Tuning a nanobody against E. coli YrdA

The target is YrdA, a protein from Escherichia coli. The site is mostly a long stretch of loop near its N-terminus, together with a helix near its C-terminus.

Target sequence: MSDVLRPYRDLFPQIGQRVMIDDSSVVIGDVRLADDVGIWPLVVIRGDVHYVQIGARTNIQDGSMLHVTHKSSYNPDGNPLTIGEDVTVGHKVMLHGCTIGNRVLVGMGSILLDGAIVEDDVMIGAGSLVPQNKRLESGYLYLGSPVKQIRPLSDEEKAGLRYSANNYVKWKDEYLDQGNQTQP

Starting nanobody: EVQLVESGGGVVQPGGSLRLSCAASGFTFSEYVMYWYRQAAGIERELIASILKDGATRYVDSVKGRFTISRDNSENTMYLQMNSLRAEDTGLYYCATNLRSGRMYNPVWGQGTLVTVSS

Folding the sequences together gives this model.
Amino acid sequence: MSDVLRPYRDLFPQIGQRVMIDDSSVVIGDVRLADDVGIWPLVVIRGDVHYVQIGARTNIQDGSMLHVTHKSSYNPDGNPLTIGEDVTVGHKVMLHGCTIGNRVLVGMGSILLDGAIVEDDVMIGAGSLVPQNKRLESGYLYLGSPVKQIRPLSDEEKAGLRYSANNYVKWKDEYLDQGNQTQP
Amino acid sequence: EVQLVESGGGVVQPGGSLRLSCAASGFTFSEYVMYWYRQAAGIERELIASILKDGATRYVDSVKGRFTISRDNSENTMYLQMNSLRAEDTGLYYCATNLRSGRMYNPVWGQGTLVTVSS
Repeated sequence: MSDVLRPYRDLFPQIGQRVMIDDSSVVIGDVRLADDVGIWPLVVIRGDVHYVQIGARTNIQDGSMLHVTHKSSYNPDGNPLTIGEDVTVGHKVMLHGCTIGNRVLVGMGSILLDGAIVEDDVMIGAGSLVPQNKRLESGYLYLGSPVKQIRPLSDEEKAGLRYSANNYVKWKDEYLDQGNQTQP
Repeated sequence: EVQLVESGGGVVQPGGSLRLSCAASGFTFSEYVMYWYRQAAGIERELIASILKDGATRYVDSVKGRFTISRDNSENTMYLQMNSLRAEDTGLYYCATNLRSGRMYNPVWGQGTLVTVSS
């Protein structure tokens, strides 16, 4: 198996402190991972034709795929992928060229397309589709394919977004302890 | 302790040459990709060259053909040979790597060595 961190041309991932990346995952090219980010098993992050940026304490769960759209005459800016702090990206999520703020839950199996913007403090239900260029306003639950704004989040739900991210930081630390103990 | 210590910086005239060294200790040097970054005043650090475990090298366009990165695994040392220096090459030069412990990754930086290109 090739290394987990891989170059693309002259681009190489930039990694913050205490970052976990499972041996089964791959991170390629211009990918910027901030402190305490957790990349769980079977994740692909490919920052080849544009950059990917992921904020502190964000977790990317098993089987998720993160990619970007190149610059062209048709789309001169392209679509990078940016994800804020304290975000939980559930299992098997597809993120393609979108912008995600802070304290967001992306429910498992969701698909977020180029140019979508998810503001801070948003919950996206499992199996949702966020269409190209759709904006999800702060403070709401969104669900469906395509998503609809369902209702405001309660104070407890907003607090749960940060709580979830903090739990995954703790869990990755435990996961790291187990992995380190098994290697001479 | 893990350390990266740069040396070889100084003042040089345009068109001149310098050779930077990065002495590594506290980890298995041959197992890591090594990097040179530079930082001009008021600008974020930029990656300028990297050298893979197998010796393969990569450069940003602004230094291709002028700079050569190399490594000596027996001496735990990486080098940057800088030729045809220009005023815009002035800055602090850092060596770096991404230290791995199991699945945990942490960056390690040297303190930097200053290169000044001026007449």

Residues are numbered sequentially along each chain, not by an antibody scheme. Nothing here is measured: structures and binding effects are all computational predictions.

The starting binder makes most of its contacts through CDR3, its third binding loop. There, Arg103 and Tyr105 pair backbone to backbone with target Arg18, Val19 and Ile21, while Arg100 and Arg103 meet the target's acidic Asp22 and Asp23. Each mutant is made from the best design so far, the incumbent, and compared with it.

1. What does changing serine 101 to leucine and asparagine 106 to glutamine do to the interaction? Nothing notable is predicted, and the incumbent stays. Binder Leu101 reaches the target's last residue, Pro184. The longer Gln106 rests against target Gln17 but gives up asparagine's hydrogen bond to the target's Arg18 backbone. Gains and losses may cancel.

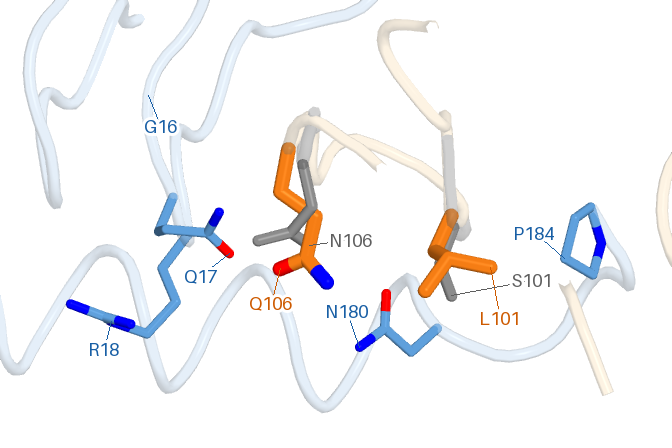
Serine 101 to leucine and asparagine 106 to glutamine, with old side chains gray, new ones orange, and target residues including Gln17, Arg18 and Pro184 blue. Each close-up shows one of several predicted models, with close polar atoms joined by dashes; only those that persist from model to model count as bonds in the text.

2. Does changing valine 33 to isoleucine and proline 107 to serine cost any binding? No, predicted binding improves, and this mutant becomes the incumbent. Binder Ile33 gains contact with target Phe12. Where proline only leaned on the target loop, Ser107 hydrogen-bonds with its Ile15, Gly16 and Gln17. Serine's backbone NH and hydroxyl, both absent in proline, plausibly suit this exposed backbone, though either change could be responsible.

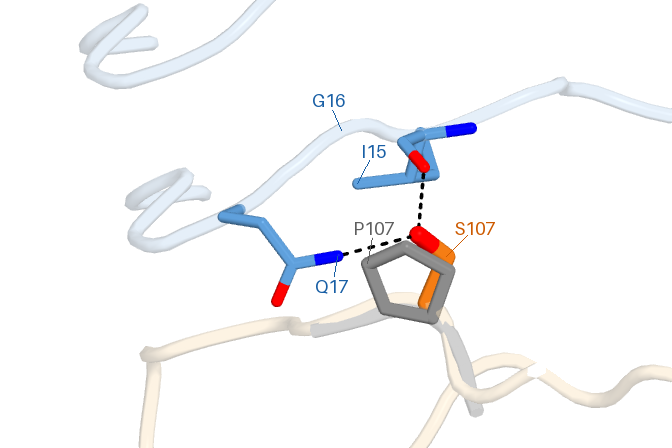
Proline 107 to serine, beside target Ile15, Gly16 and Gln17.

3. Does arginine 103 to alanine make the binder less effective? No, it is modelled as about equally effective, and the incumbent stays. Alanine drops arginine's packing against target Ile21, Asp22 and Tyr175 but keeps the backbone hydrogen bond with Ile21. That suggests the long side chain is dispensable here.

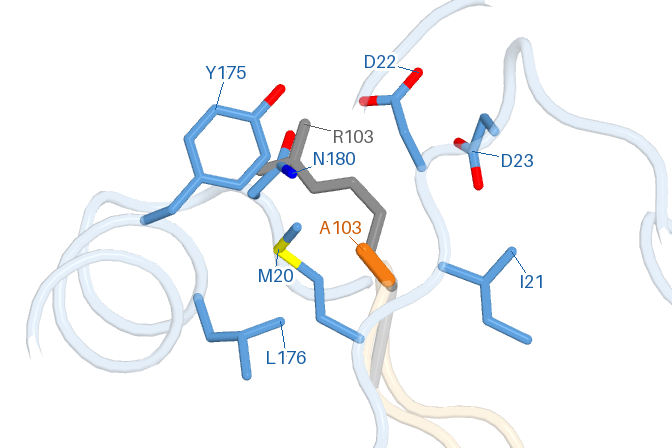
Arginine 103 to alanine, with target Ile21, Asp22 and Tyr175.

4. What happens to the interaction on changing serine 50 to leucine and arginine 58 to isoleucine? It is predicted to hold, and neither change is kept. In the binder's CDR2, Leu50 gains contact with target Phe12. Ile58 lies against target Pro7 and Asp10 but cannot make arginine's hydrogen bond to the target's Arg9 backbone, perhaps an even trade.

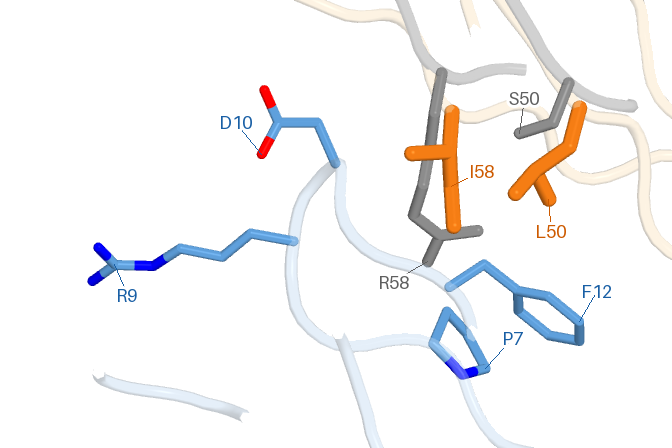
Serine 50 to leucine and arginine 58 to isoleucine, near target Pro7, Arg9, Asp10 and Phe12.

5. Does arginine 103 to leucine cost us any binding? Probably, the prediction says, so the incumbent stays. Leucine keeps the backbone bond with target Ile21 but leaves Tyr175 and sits against Asp22 and Asp23. Since alanine is tolerated, the trouble may be a larger greasy group beside those target charges.

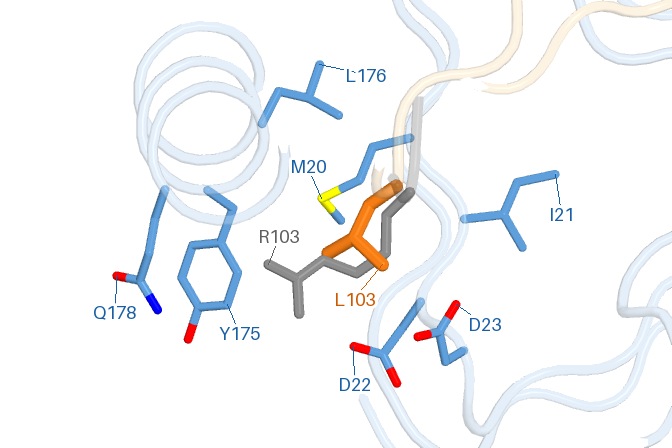
Arginine 103 to leucine, with target Ile21, Asp22, Asp23 and Tyr175.

6. Does changing isoleucine 33 to valine and methionine 104 to isoleucine make the binder less effective? No, it is predicted to be more effective and becomes the incumbent. The restored Val33 still touches target Phe12, and Ile104, like methionine, meets target Arg18 and Leu176. Binder Tyr35 and Tyr37 gain hydrogen bonds to the target's Pro13 backbone and Gln14. A stiffer side chain at 104 may help settle the loop, but its effect is not isolated.

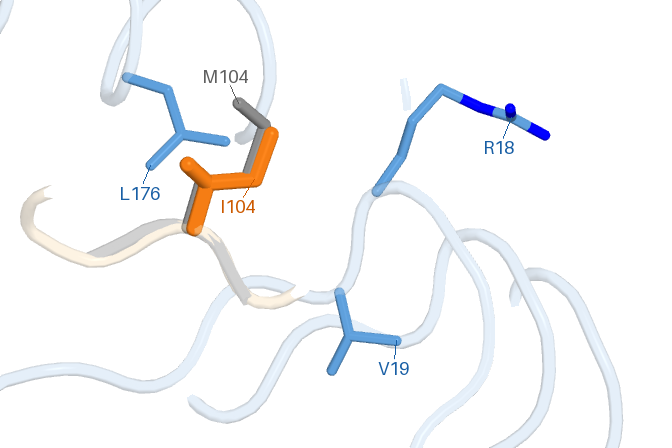
Methionine 104 to isoleucine, with target Arg18, Val19 and Leu176.

7. What does arginine 58 to tyrosine do to the interaction? It tightens the computed interaction slightly, making this mutant the incumbent. Tyrosine covers the same target residues, Asp10 and Leu11, and binder Leu47 now meets target Gln14. A flat ring may offer a steadier surface than flexible arginine.

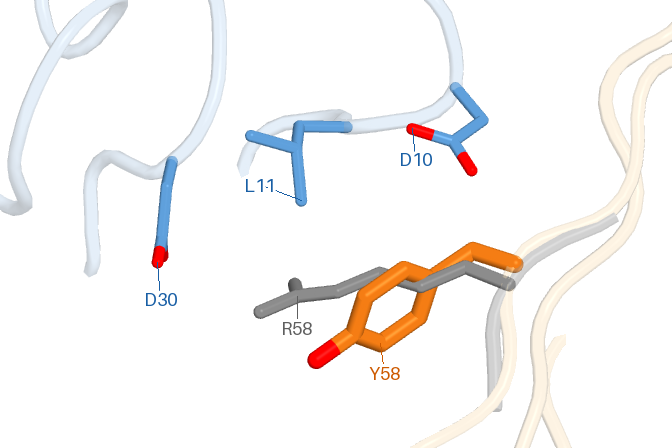
Arginine 58 to tyrosine, near target Asp10, Leu11 and Asp30.

8. Is there a binding cost to changing valine 33 to isoleucine and serine 101 to valine? Yes, predicted binding falls, and the incumbent stays. The binder shifts: Val101 settles on the target's tail, Thr182 to Pro184, while Ile33 only grazes target Phe12. The hydrogen bonds from binder Tyr35 and Tyr37 disappear. Contact with the tail seems poor compensation for the altered fit.

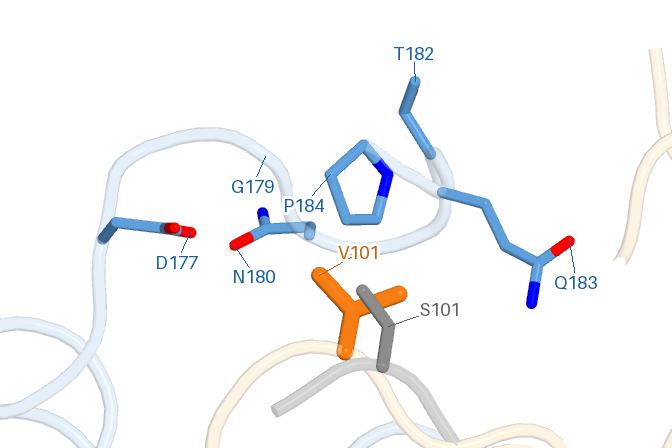
Serine 101 to valine, with target Asn180, Thr182, Gln183 and Pro184.

9. Does changing serine 101 to valine and arginine 103 to isoleucine leave the binder less effective? Yes, in the prediction it does, and both are dropped. Binder Val101 makes little contact. Ile103 lies against target Met20, Asp22 and Tyr175, without the incumbent's salt bridge to Asp22. Hydrocarbon beside an acid may again be unfavorable, though valine could share the blame.

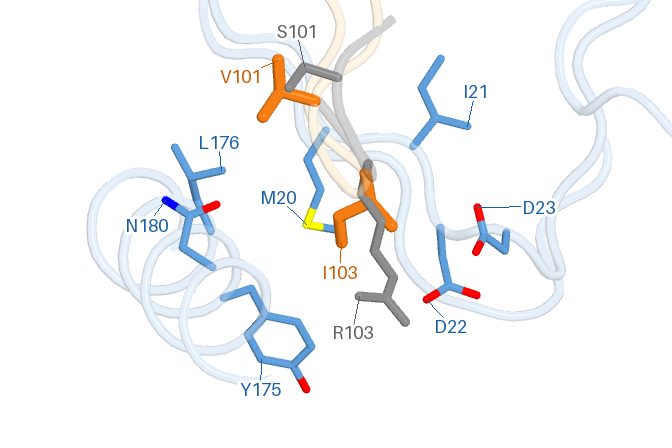
Serine 101 to valine and arginine 103 to isoleucine, near target Met20, Asp22, Tyr175 and Asn180.

10. How does asparagine 98 to phenylalanine affect the interaction? It loosens the modelled interaction greatly, and the incumbent stays. Asparagine hydrogen-bonds to the target's Pro13 backbone while touching its Ile15. The ring contacts target Gln14 and Ile15 but loses that bond, and binder Tyr35 and Tyr37 lose theirs too. It is probably too bulky for this spot.

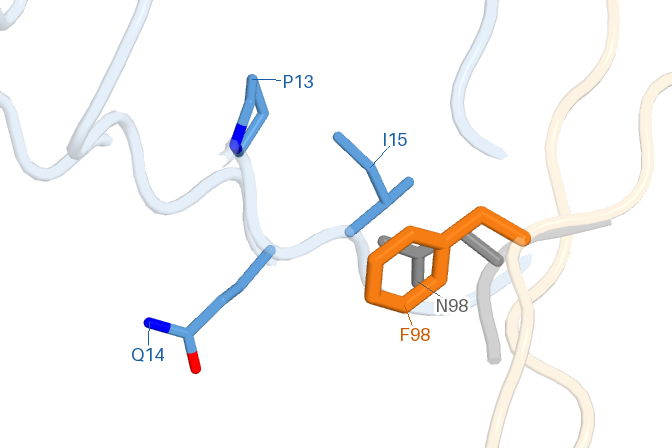
Asparagine 98 to phenylalanine, beside target Pro13, Gln14 and Ile15.

11. Does changing asparagine 98 to valine and arginine 103 to tryptophan cost anything? No, binding is expected to hold, and the incumbent stays. Binder Val98 keeps contact with target Ile15 without bonding to Pro13. Trp103 exchanges the salt bridge for a hydrogen bond to target Asp23 and spreads over the target helix at Tyr175, Leu176 and Gly179. One change could be offsetting the other.

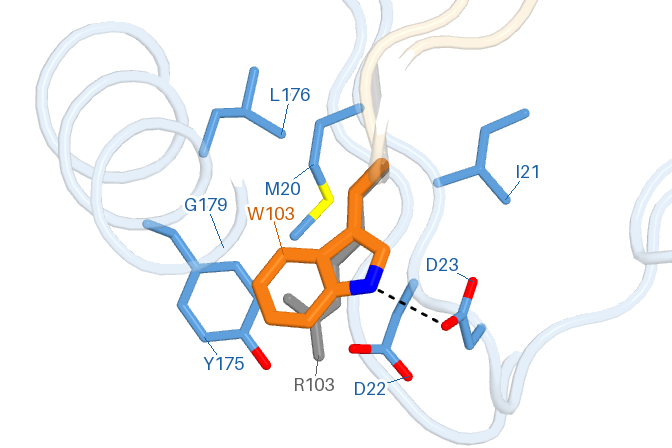
Arginine 103 to tryptophan, with target Asp23, Tyr175, Leu176 and Gly179.

12. Is the binder less effective after changing asparagine 98 to glutamine and serine 107 to glycine? Yes, its predicted binding is weaker, and neither is kept. Binder Gln98 bonds to the target backbone at both Pro13 and Ile15. Gly107 retains its backbone bonds but lacks the hydroxyl that reached target Ile15 and Gln17. That loss, or glycine's flexibility, could be the cause, as could the extra length at 98.

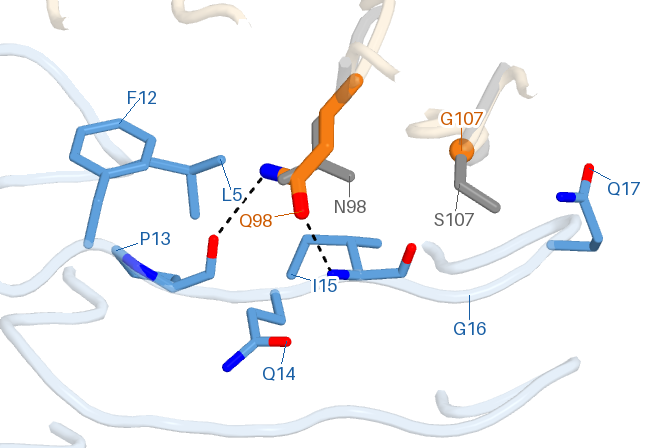
Asparagine 98 to glutamine and serine 107 to glycine, along target Pro13 to Gln17.

13. What does changing asparagine 98 to phenylalanine and tyrosine 105 to aspartate do to the interaction? It is predicted to loosen drastically, and the incumbent stays. The mutant cannot be placed reliably, so its contacts are unknown. Phenylalanine is already damaging alone. Aspartate may add to that by replacing the ring that lay against the target's nonpolar Leu5 and Ile21 with a charge.

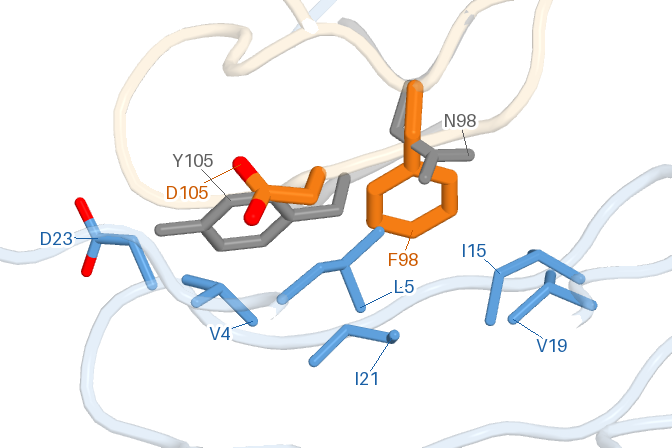
Asparagine 98 to phenylalanine and tyrosine 105 to aspartate, with the old binder overlaid on the new pose near target Leu5, Ile15, Val19 and Ile21.

14. Do we lose binding by changing arginine 103 to leucine and serine 107 to threonine? Yes, computed binding weakens, and the incumbent stays. Binder Leu103 again sits against target Asp22 and Asp23, with no salt bridge. Thr107 keeps most of serine's bonds but loses the side-chain bond to target Gln17. The result fits leucine's earlier showing, so threonine's part is uncertain.

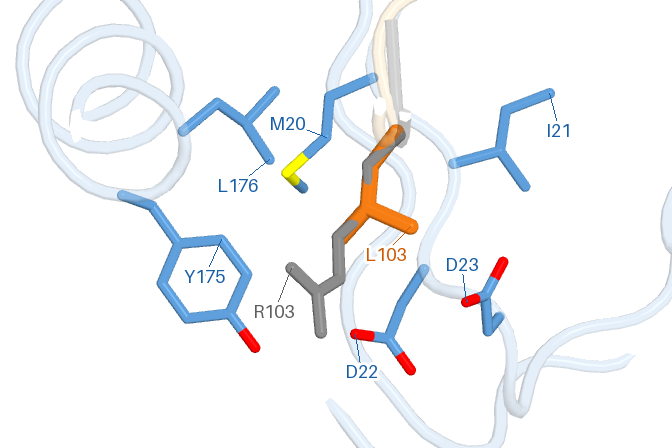
Arginine 103 to leucine, with target Asp22, Asp23, Tyr175 and Leu176.

15. Does changing valine 33 to asparagine and asparagine 98 to isoleucine make the binder less effective? No, it is predicted to do about as well, and the incumbent stays. Binder Asn33 only brushes target Phe12, but binder Tyr35, Leu47 and Ser50 gain contact with that ring. Ile98 trades the bond to target Pro13 for added packing against target Leu5. Binder Tyr35 and Tyr37 lose their hydrogen bonds, so those appear replaceable.

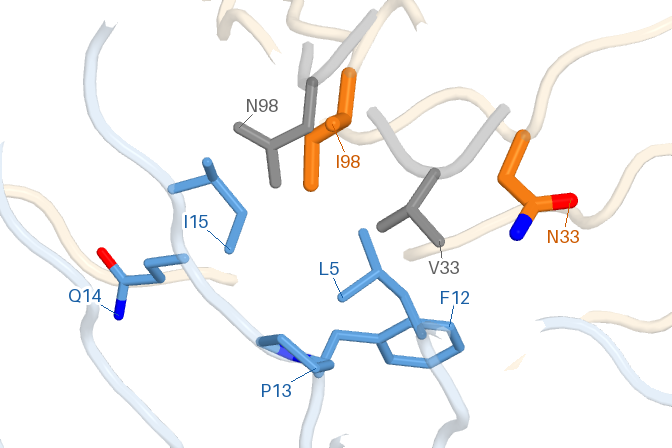
Valine 33 to asparagine and asparagine 98 to isoleucine, near target Leu5, Phe12, Pro13 and Ile15.

16. What does arginine 100 to lysine do to the interaction? It loosens the predicted interaction, so arginine stays. Both side chains form a salt bridge with target Asp23, so that contact does not explain the difference. Indirect effects may matter, such as binder Asn98 losing its bond to target Pro13.

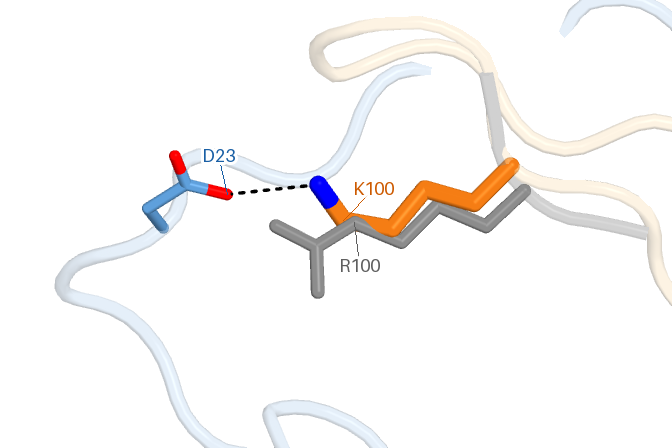
Arginine 100 to lysine, beside target Asp23.

17. Does serine 101 to arginine cost us any binding? No, modelled binding holds, and the incumbent stays. Serine hardly reaches target Asn180, and arginine only skims that residue and Gln183. This binder position seems to lie at the rim of the interface, with room to spare.

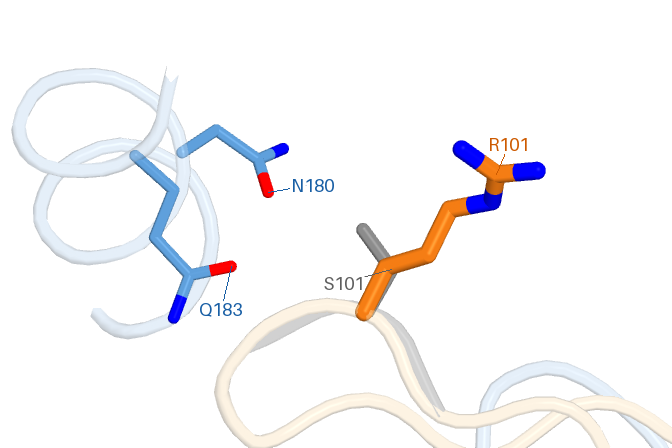
Serine 101 to arginine, near target Asn180 and Gln183.

The best design overall is mutant 7, which is predicted to bind far better than the start and has a confidently modelled interface. It carries arginine 58 to tyrosine, methionine 104 to isoleucine and proline 107 to serine.

Final sequence: EVQLVESGGGVVQPGGSLRLSCAASGFTFSEYVMYWYRQAAGIERELIASILKDGATYYVDSVKGRFTISRDNSENTMYLQMNSLRAEDTGLYYCATNLRSGRIYNSVWGQGTLVTVSS

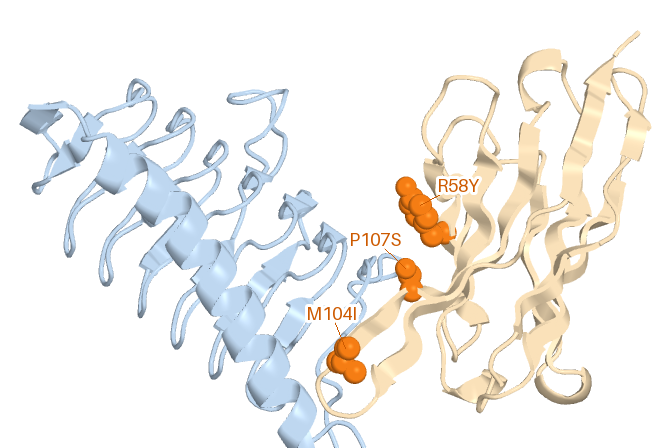
The whole final complex, with the target pale blue, the binder pale orange and side chains that differ from the start as orange spheres.

So what does YrdA want from a binder? The predictions favor a CDR3 that hydrogen-bonds along the target backbone from Pro13 to Ile21, using binder Asn98, Arg103, Tyr105, Asn106 and Ser107. At 107 they favor a small side chain with a hydroxyl. Packing completes the grip: binder Tyr105 against target Leu5 and Ile21, Ile104 against target Arg18 and Leu176, and Val33 and Leu52 around target Phe12. A tyrosine at binder position 58 adds a little. Of the retained changes, only that one is tested alone.

The target's acids are met by binder Lys53 at Asp3, Arg103 at Asp22 and Arg100 at Asp23, and at 100 the predictions prefer arginine to lysine. Binder position 103 accepts alanine, or tryptophan alongside a second change, while mutants with leucine or isoleucine there tend to fare worse. Position 98 suits a compact side chain, with valine and isoleucine tolerated in paired changes.

The predictions argue most strongly against phenylalanine at binder position 98. They also show no reward for reaching toward the target's tail from position 101, where added contacts never come with better predicted binding.